The site on this NTF2-related export protein from Mycosphaerellaceae posed a mixed chemical problem. Phenylalanines and other nonpolar side chains lay beside acidic residues and a loop carrying lysine and arginine, so a binder had to cover greasy surface while accommodating charges of both signs.

Target sequence: MADPAATATPFLERYFTTFDFGSRATLEGFYTSSSRLTFEDTTCTGASEIVPFLFEAPKQLEHKRAKTVVDEIGSGGNLSVLVTGLLEFGKRGTTSKFATSLVLGRKEGGTDGEERWVILSQIISISFDGSEEVDMDD

The starting binder was a nanobody (VHH): QVQLVESGGALVQPGGSLRLSCAASGFTDPPLMMRWYRQAPGKEREWVAGMWSGGSPASYEDSVKGRFTISRDDARNTVYLQMNSLKPEDTAVYYCNVLAPGRYWGQGTQVTVSS

Backbone model:
């Protein structure tokens, strides 16, 4: 693969645009029946669990992506993707840091312009500065 | 000042049911996600169930699927965990957790399922 980052960029643009501004029901096309998504500790398996979970996420969320790192992994042509930046949410424009890790795999015979790639695995973490844990022993 | 107050923990027989409550207050912005965790003696704390603050669907750890139900009541700012078909391995301190600007924990409520 000549440039993994350039390959992943159009996919990521469609994904986050759909999430932030589009119809989250259409995120189904980004996942398979065996895809896995973990948001913090909450885990969903398959598009049938993942898409309803993301659909109910707060509507006033926007990903302000700052950095994207992409690497090709294994002999199957999968891509490892790390996206970091700020997540804006709520009417007050509250922000947190976010990181999402994705493993992208190829999908044979996709529809026009879209389906060379699907998310096989996704991990999402968010971070609030200085006050992540309150009144809790480790 | 953010406060999470769990209640409803008790001693029950195997096969019994309990409903845990977590009353939440003091948040400036609406919470993003409400979750239940549990910790048995000598074990790491584990996630049990979660849901977005805005509603369903709920998500569950595999060993509690079909037995536990997380729900919420917006009017009361309260999240619930209905626990049915309780087993001795469900014995733990159960914690309410809220993801908002920050992560917040309650003090926990003890559930004991007698063997």
């Amino acid at each position: 693969m000549a440039d993994p980052a350039a390959t992943a960029t159009p996919f990521l643009e469609r994904y986050f645009t759909t999430f932030d501004f589009g119809s989250r029901a259409t995120l189904e096309g980004f996942y398979t029946s065996s895809s896995r998504l973990t948001f913090e500790d909450t885990t969903c398996t398959g598009a049938s669990e993942i898409v309803p979970f993301l659909f109910e996420a707060p509507k006033q969320l926007e990903h302000k992506r700052a950095k994207t790192v992409v690497d090709e992994i294994g002999s199957g042509g999968n891509l490892s993707v790390l996206v970091t930046g700020l997540l804006e949410f709520g009417k007050r424009g509250t922000t947190s840091k976010f990181a999402t890790s994705l493993v992208l795999g190829r999908k044979e015979g996709g529809t026009d312009g879209e389906e060379r790639w699907v998310i096989l695995s996704q991990i999402i973490s968010i971070s609030f500065d200085g006050s992540e844990e309150v009144d809790m022993d480790d | 000042q953010v406060q999470l107050v769990e209640s409803g923990g008790a001693l029950v027989q195997p096969g019994g049911s309990l409903r845990l409550s977590c009353a939440a207050s003091g948040f400036t912005d609406p919470p993003l996600m409400m979750r239940w965790y549990r910790q048995a003696p000598g074990k790491e704390r584990e996630w049990v169930a979660g849901m977005w603050s805005g509603g369903s669907p709920a998500s569950y750890e595999d060993s509690v699927k079909g037995r536990f139900t997380i729900s919420r009541d917006d009017a009361r700012n309260t999240v619930y965990l209905q626990m049915n078909s309780l087993k001795p391995e469900d014995t733990a301190v159960y914690y309410c957790n809220v993801l908002a600007p920050g992560r917040y924990w309650g003090q926990g409520t003890q559930v004991t399922v007698s063997s």

Numbering runs sequentially along each chain, not by an antibody scheme. All structures and outcomes here reflect how a prediction model saw the interface, and none was measured in a lab.

At the start, the binder's Leu32 and Met33 in CDR1, Trp52 and Pro57 in CDR2, and Leu99 and Pro101 in CDR3 lay against the target's phenylalanines. Its Asp29 paired with target Arg92, its Arg103 with target Glu40 and Glu132, and its framework residues Tyr37 and Trp47 met target Asp41. Each trial put one mutation into the parent, the best design up to that point, and was compared with it.

Trial 1 put glutamate in place of Ser59 in CDR2, and predicted affinity decreased. The serine had only grazed target Thr42, Thr43, Cys44 and Phe53. With glutamate the model could not place the binder confidently, perhaps because a longer, negative side chain suited this edge of an acidic target poorly.

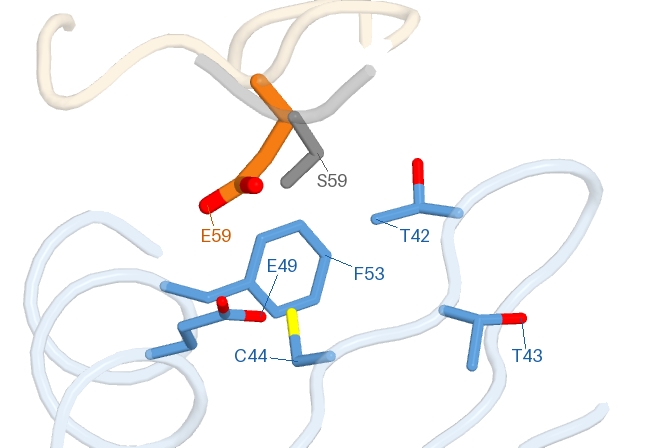
Glutamate in place of Ser59 near target Thr42, Thr43, Cys44, Glu49 and Phe53, with the old side chain gray, the new one orange and target residues blue. Throughout, dashed lines are the polar contacts of just the one model drawn; only those that persist from model to model count as bonds in the text.

With leucine in place of Met33 in CDR1, trial 2 was less likely to bind, by the model. Methionine had rested on target Phe39 and Phe53, whereas leucine met Phe39 and Glu40, suggesting that its branched chain lacked the reach. Binder Arg35 gained salt bridges to target Glu40 and Asp41, but binder Trp47, Leu99 and Tyr104 lost packing on target Thr42, Phe39 and Val134, respectively.

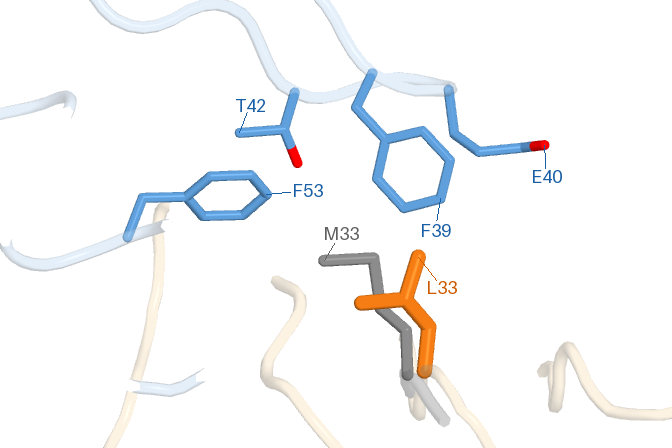
Leucine in place of Met33, with target Phe39, Glu40, Thr42 and Phe53.

Aspartate in place of Pro30 in CDR1, in trial 3, was predicted to be helpful. Neither residue held a steady contact with the target, so the benefit may have come indirectly, from freeing the loop of a rigid proline. Elsewhere, binder Arg35 formed a salt bridge with target Glu40, while binder Pro101 came off target Phe128. The Asp30 design became the parent.

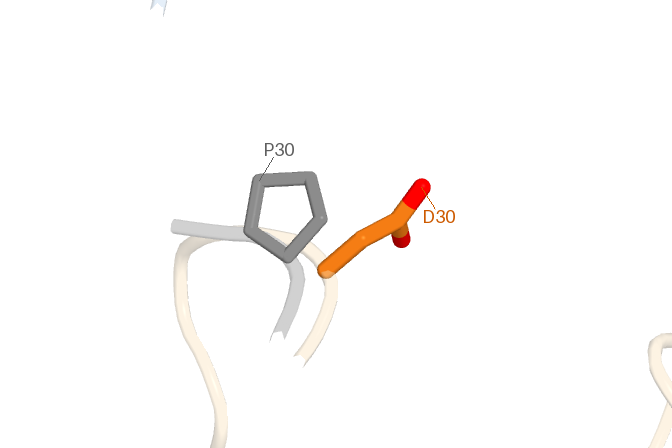
Aspartate in place of Pro30, with no target residue near enough to draw.

Trial 4 placed phenylalanine in place of Pro101 in CDR3 and was predicted to be harmful. The ring packed on target Thr94 just as proline had, finding no partner among the nearby phenylalanines. Although binder Ser59 gained a contact with target Thr42, the added bulk apparently brought nothing useful to CDR3.

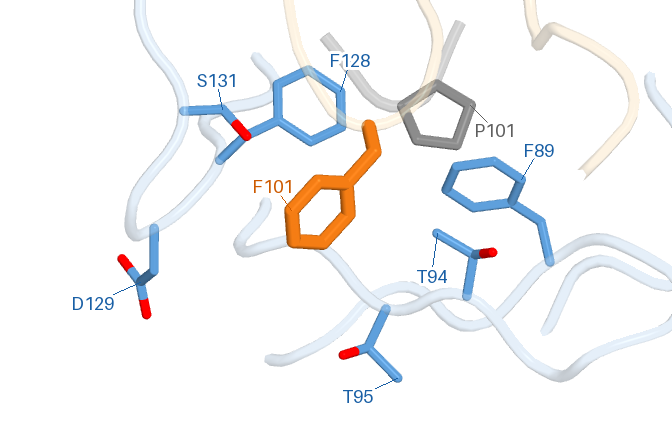
Phenylalanine in place of Pro101, with target Phe89, Thr94, Thr95, Phe128, Asp129 and Ser131.

Threonine in place of Ser56 in CDR2 decreased predicted affinity in trial 5. Both residues merely brushed target Glu56. The salt bridge from binder Arg35 to target Glu40 disappeared, which may have mattered, though the contacts did not show how an extra methyl group caused that.

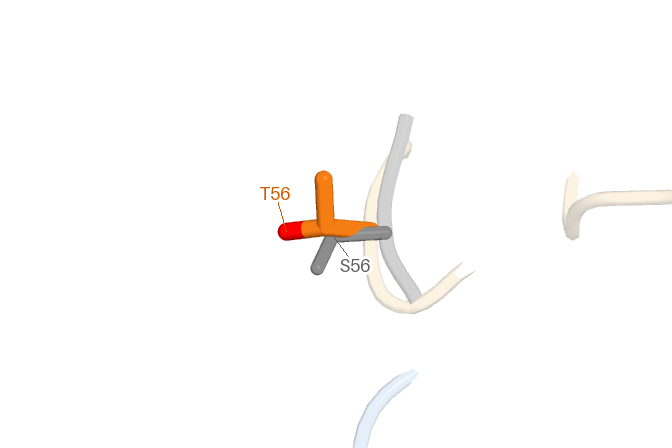
Threonine in place of Ser56, with no target residue within drawing range.

In trial 6, valine in place of Ala100 in CDR3 made the design less likely to bind, by the model. Like alanine, valine hardly reached target Phe128. Binder Thr28 gained a backbone hydrogen bond to target Arg92, but binder Met33 lost target Phe53, so the branched side chain may have shifted the neighbouring loops.

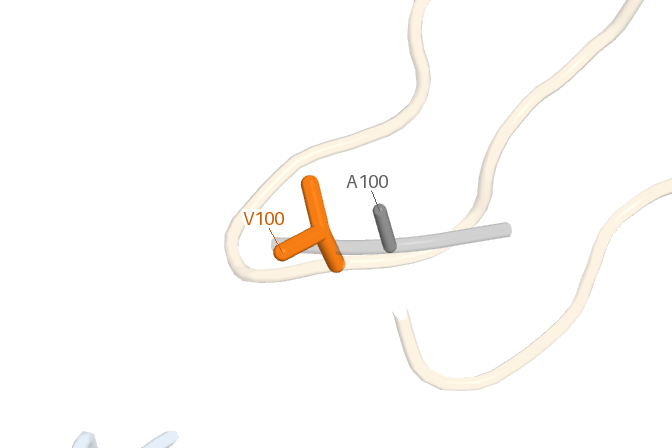
Valine in place of Ala100, with no target residue close enough to show.

Trial 7 tested leucine in place of Met33 again, now on the Asp30 parent, and predicted affinity decreased sharply. Leucine once more traded target Phe53 for Glu40. Binder Leu99 again left target Phe39, and binder Arg103 lost its hydrogen bond to the backbone of target Ile126. The disturbance thus appeared to spread into CDR3.

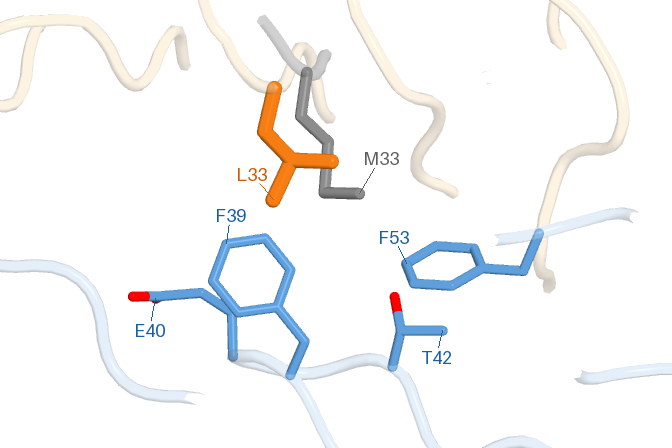
Leucine in place of Met33 on the Asp30 parent, with target Phe39, Glu40, Thr42 and Phe53.

Glycine in place of Trp52 in CDR2, in trial 8, was predicted to be very harmful. The tryptophan had covered target Phe39, Phe53, Glu56, Ala57 and Pro58 and hydrogen-bonded to the backbone of Phe53. Without it no reliable complex emerged, as would be expected if the indole anchored the binder.

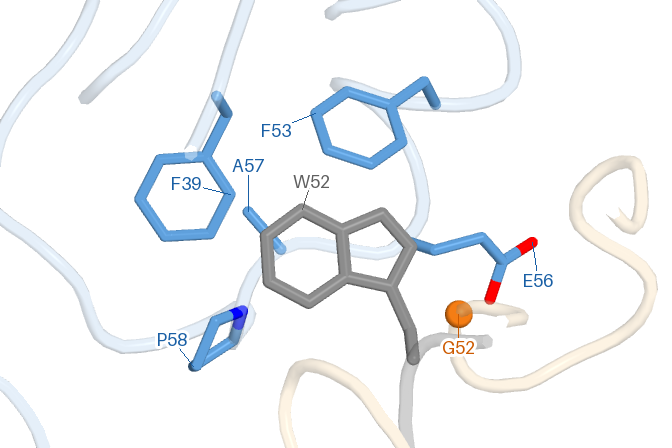
Glycine in place of Trp52, with target Phe39, Phe53, Glu56, Ala57 and Pro58.

Trial 9, with phenylalanine in place of Met33, was less likely to bind, by the model. The ring kept both of methionine's partners, target Phe39 and Phe53, and binder Thr28 gained a backbone hydrogen bond to target Arg92, so lost contacts were not the explanation. Taken with leucine, this suggested that a flexible, unbranched chain fitted the space best.

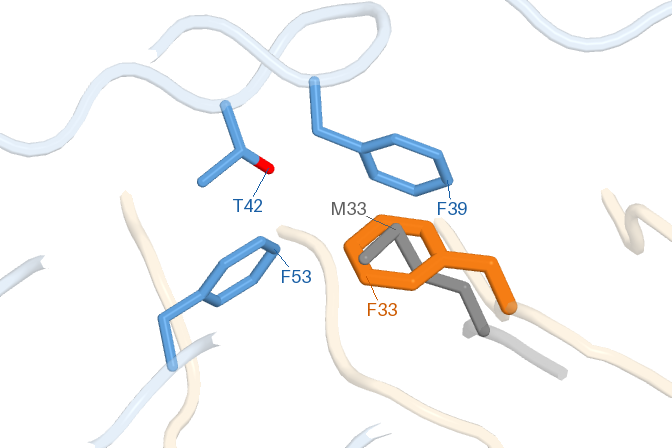
Phenylalanine in place of Met33, with target Phe39, Thr42 and Phe53.

Leucine in place of Trp52 caused a large decrease in predicted affinity in trial 10. As with glycine, the model found no convincing way to dock the binder. A nonpolar side chain alone did not seem sufficient: leucine has neither the indole's broad face nor its NH for bonding to the backbone of target Phe53.

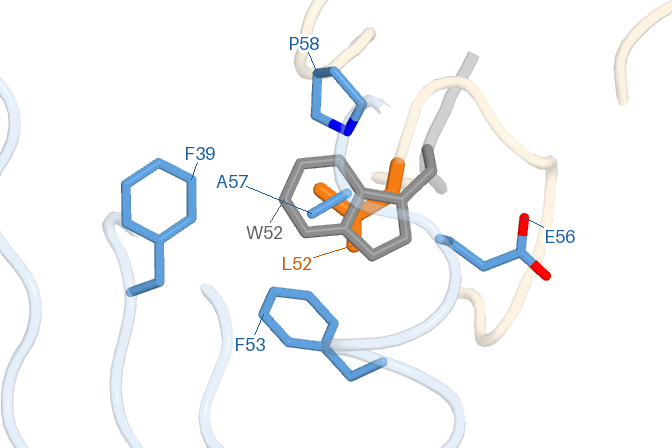
Leucine in place of Trp52, with target Phe39, Phe53, Glu56, Ala57 and Pro58.

Trial 11 put glycine in place of Pro101, and predicted affinity increased. Proline had packed on target Thr94, while glycine only skimmed Phe89, Thr94, Thr95 and Phe128. Binder Asp29 now packed on target Thr94 and binder Asp30 on target Phe89 and Gly90, although binder Leu99 lost target Phe39. Removing the ring probably let CDR1 settle against the target, consistent with the earlier result for bulky phenylalanine. Gly101 was carried forward with Asp30.

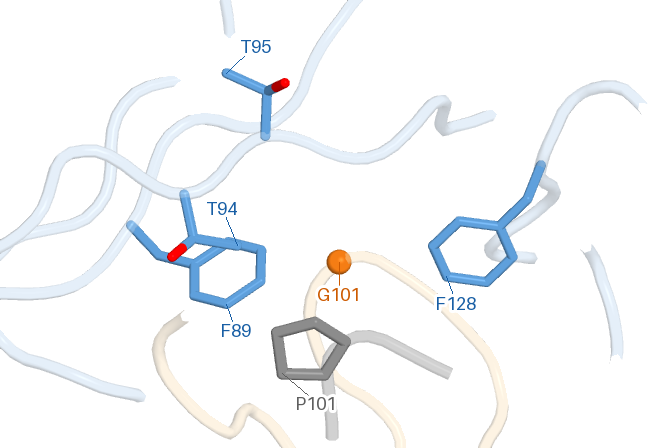
Glycine in place of Pro101, with target Phe89, Thr94, Thr95 and Phe128.

With phenylalanine in place of Asp29 in CDR1, trial 12 was much less likely to bind, by the model. The new residue still packed on target Thr94 and added a backbone hydrogen bond to target Arg92, so the contacts did not account for the drop. Possibly a large nonpolar ring was a poor substitute for a negative charge beside this basic loop.

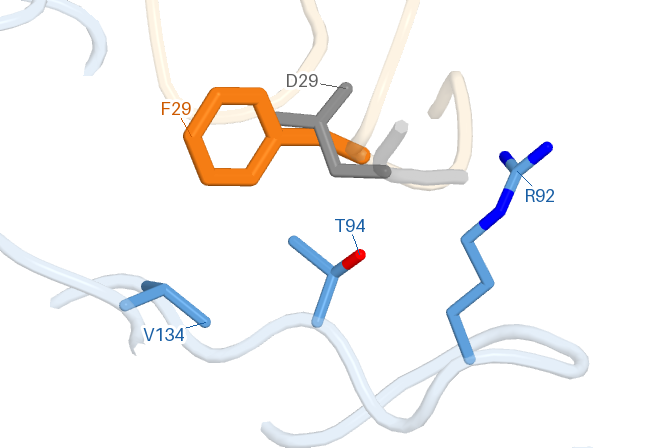
Phenylalanine in place of Asp29, with target Arg92, Thr94 and Val134.

Glutamine in place of Asp30 was predicted to be very harmful in trial 13. In this parent, the aspartate nestled against target Phe89, Gly90, Arg92 and Thr94, hydrogen-bonding to Thr94 and to the backbone of Lys91 and Arg92. Glutamine stayed at the fringe of Phe89, Gly90 and Lys91. Binder Asp29 gained a hydrogen bond to target Thr94, and binder Ser59 lost target Thr42. A short carboxylate is well suited to accepting bonds from a loop's backbone NH groups, which the longer, neutral amide evidently could not reproduce here.

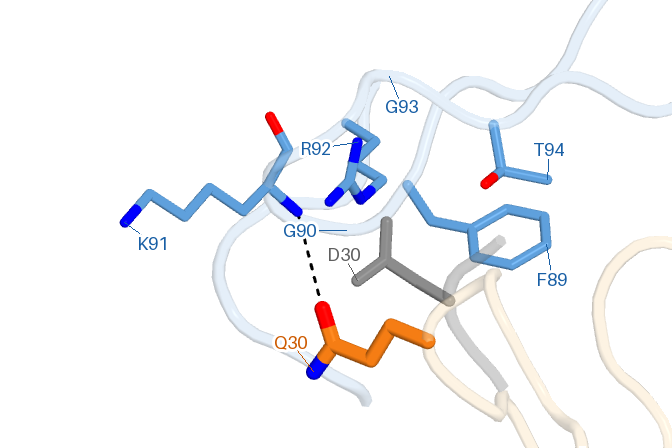
Glutamine in place of Asp30, with target Phe89, Gly90, Lys91, Arg92, Gly93 and Thr94.

Trial 14 put glutamate in place of Arg35 in CDR1, and predicted affinity decreased steeply. Arginine had formed salt bridges with target Glu40 and Asp41. The mutant had no dependable placement on the target, most likely because reversing the charge turned attraction into repulsion.

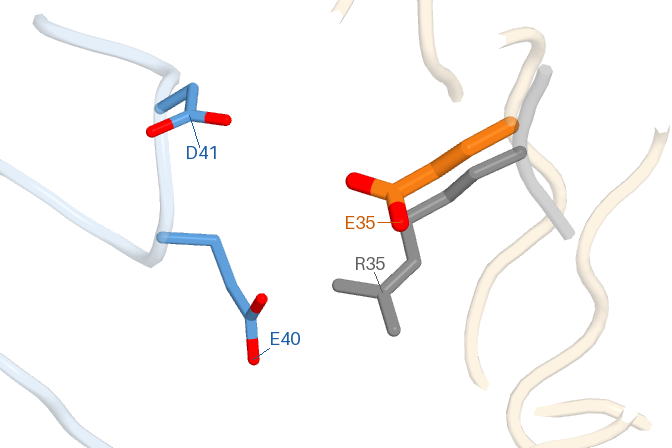
Glutamate in place of Arg35, with target Glu40 and Asp41.

Leucine in place of Arg103 in CDR3, in trial 15, was predicted to be harmless. Arginine had paired with target Glu40, hydrogen-bonded to the backbones of Ile126 and Val134, and packed on Glu132. Leucine lay against target Phe128 and Glu133 instead, and that packing may have offset the lost polar bonds. The parent kept arginine.

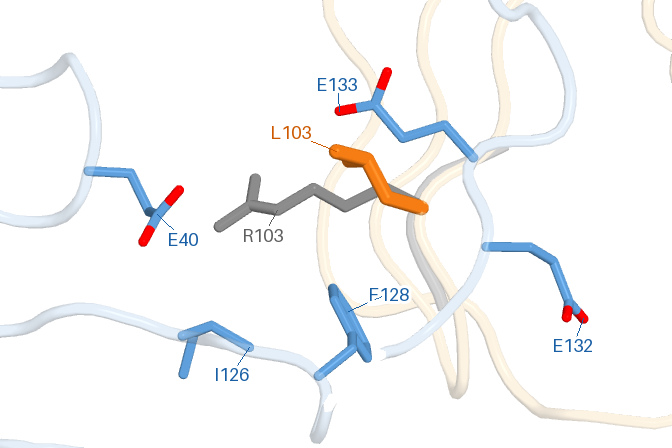
Leucine in place of Arg103, with target Glu40, Ile126, Phe128, Glu132 and Glu133.

In trial 16, alanine in place of Gly102 in CDR3 left predicted affinity about unchanged. Glycine had lightly touched target Phe128 and Ser131, and alanine lightly touched only Phe128. The methyl group seemed to be tolerated without adding anything, and the parent stayed as it was.

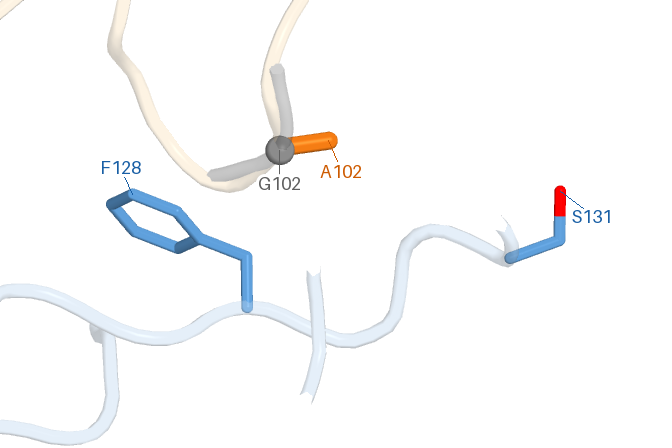
Alanine in place of Gly102, with target Phe128 and Ser131.

Phenylalanine in place of Pro31 in CDR1 made trial 17 more likely to bind, by the model. The ring, like the proline, made only glancing contact with target Phe89. However, binder Thr28 gained a backbone hydrogen bond to target Arg92 and binder Leu32 reached target Leu87, pointing to a better-seated loop more than to aromatic stacking. Phe31 joined Asp30 and Gly101 in the parent.

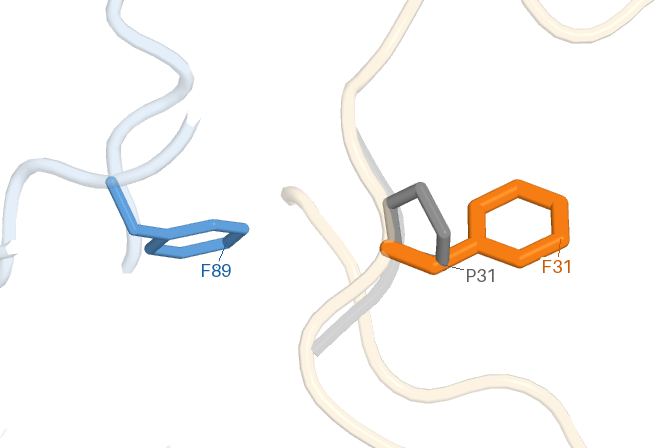
Phenylalanine in place of Pro31, with target Phe89.

Trial 18 put lysine in place of Arg103, and predicted affinity decreased. In this parent, arginine formed salt bridges with target Glu40 and Asp129, hydrogen-bonded to the backbones of Ile126 and Ser127, and packed on Ser127 and Asp129. Lysine kept only the Glu40 bridge and rested on Phe128. Since neutral leucine had been tolerated in the previous parent, charge alone did not seem decisive; lysine may have matched neither arginine's hydrogen bonding nor leucine's packing.

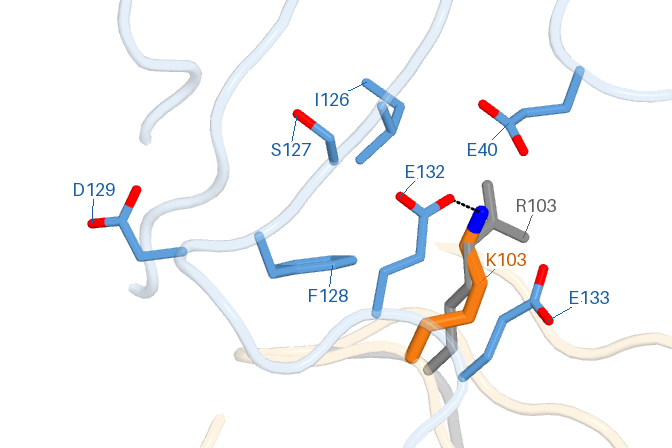
Lysine in place of Arg103, with target Glu40, Ile126, Ser127, Phe128, Asp129, Glu132 and Glu133.

The best design overall came from trial 17, with aspartate in place of Pro30, phenylalanine in place of Pro31 and glycine in place of Pro101. Its interface was modelled confidently, and it was far more likely to bind than the starting design, by the model.

Final sequence: QVQLVESGGALVQPGGSLRLSCAASGFTDDFLMMRWYRQAPGKEREWVAGMWSGGSPASYEDSVKGRFTISRDDARNTVYLQMNSLKPEDTAVYYCNVLAGGRYWGQGTQVTVSS

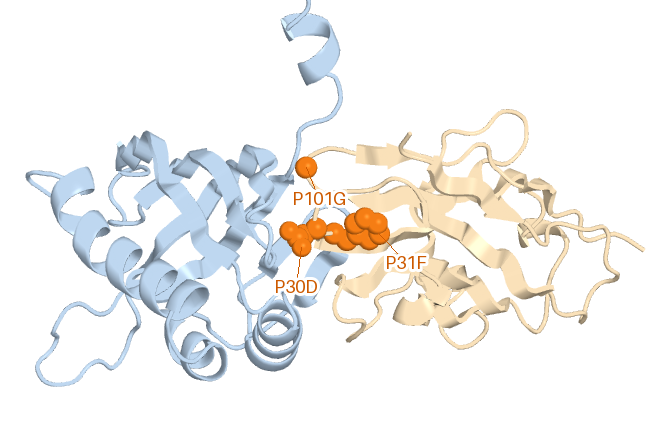
The whole final complex, with the target pale blue, the binder pale orange and the side chains that differ from the start as orange spheres.

For this target, the predictions favored a nonpolar core flanked by well-matched polar groups. The core called for the binder's broad, hydrogen-bonding Trp52 over target Phe39 and Phe53 and flexible Met33 on Phe39, with binder Leu32 covering target Pro58, Leu87, Phe89 and Ile126. On the flanks, they favored positive Arg35 facing target Glu40 and Asp41, and short, acidic Asp29 and Asp30 at the target's loop from Gly90 to Thr94. Binder position 103 accepted arginine or leucine, but lysine was disfavored.

The model also preferred phenylalanine at binder position 31 and glycine at 101. All the retained mutations replaced prolines, apparently helping the loops to settle, though the choice of replacement mattered. The changes it disfavored were shrinking Trp52, branching or stiffening the side chain at 33, replacing the aspartates at 29 and 30 with larger neutral residues, placing glutamate at 35 or 59, and adding bulk at 56, 100 or 101.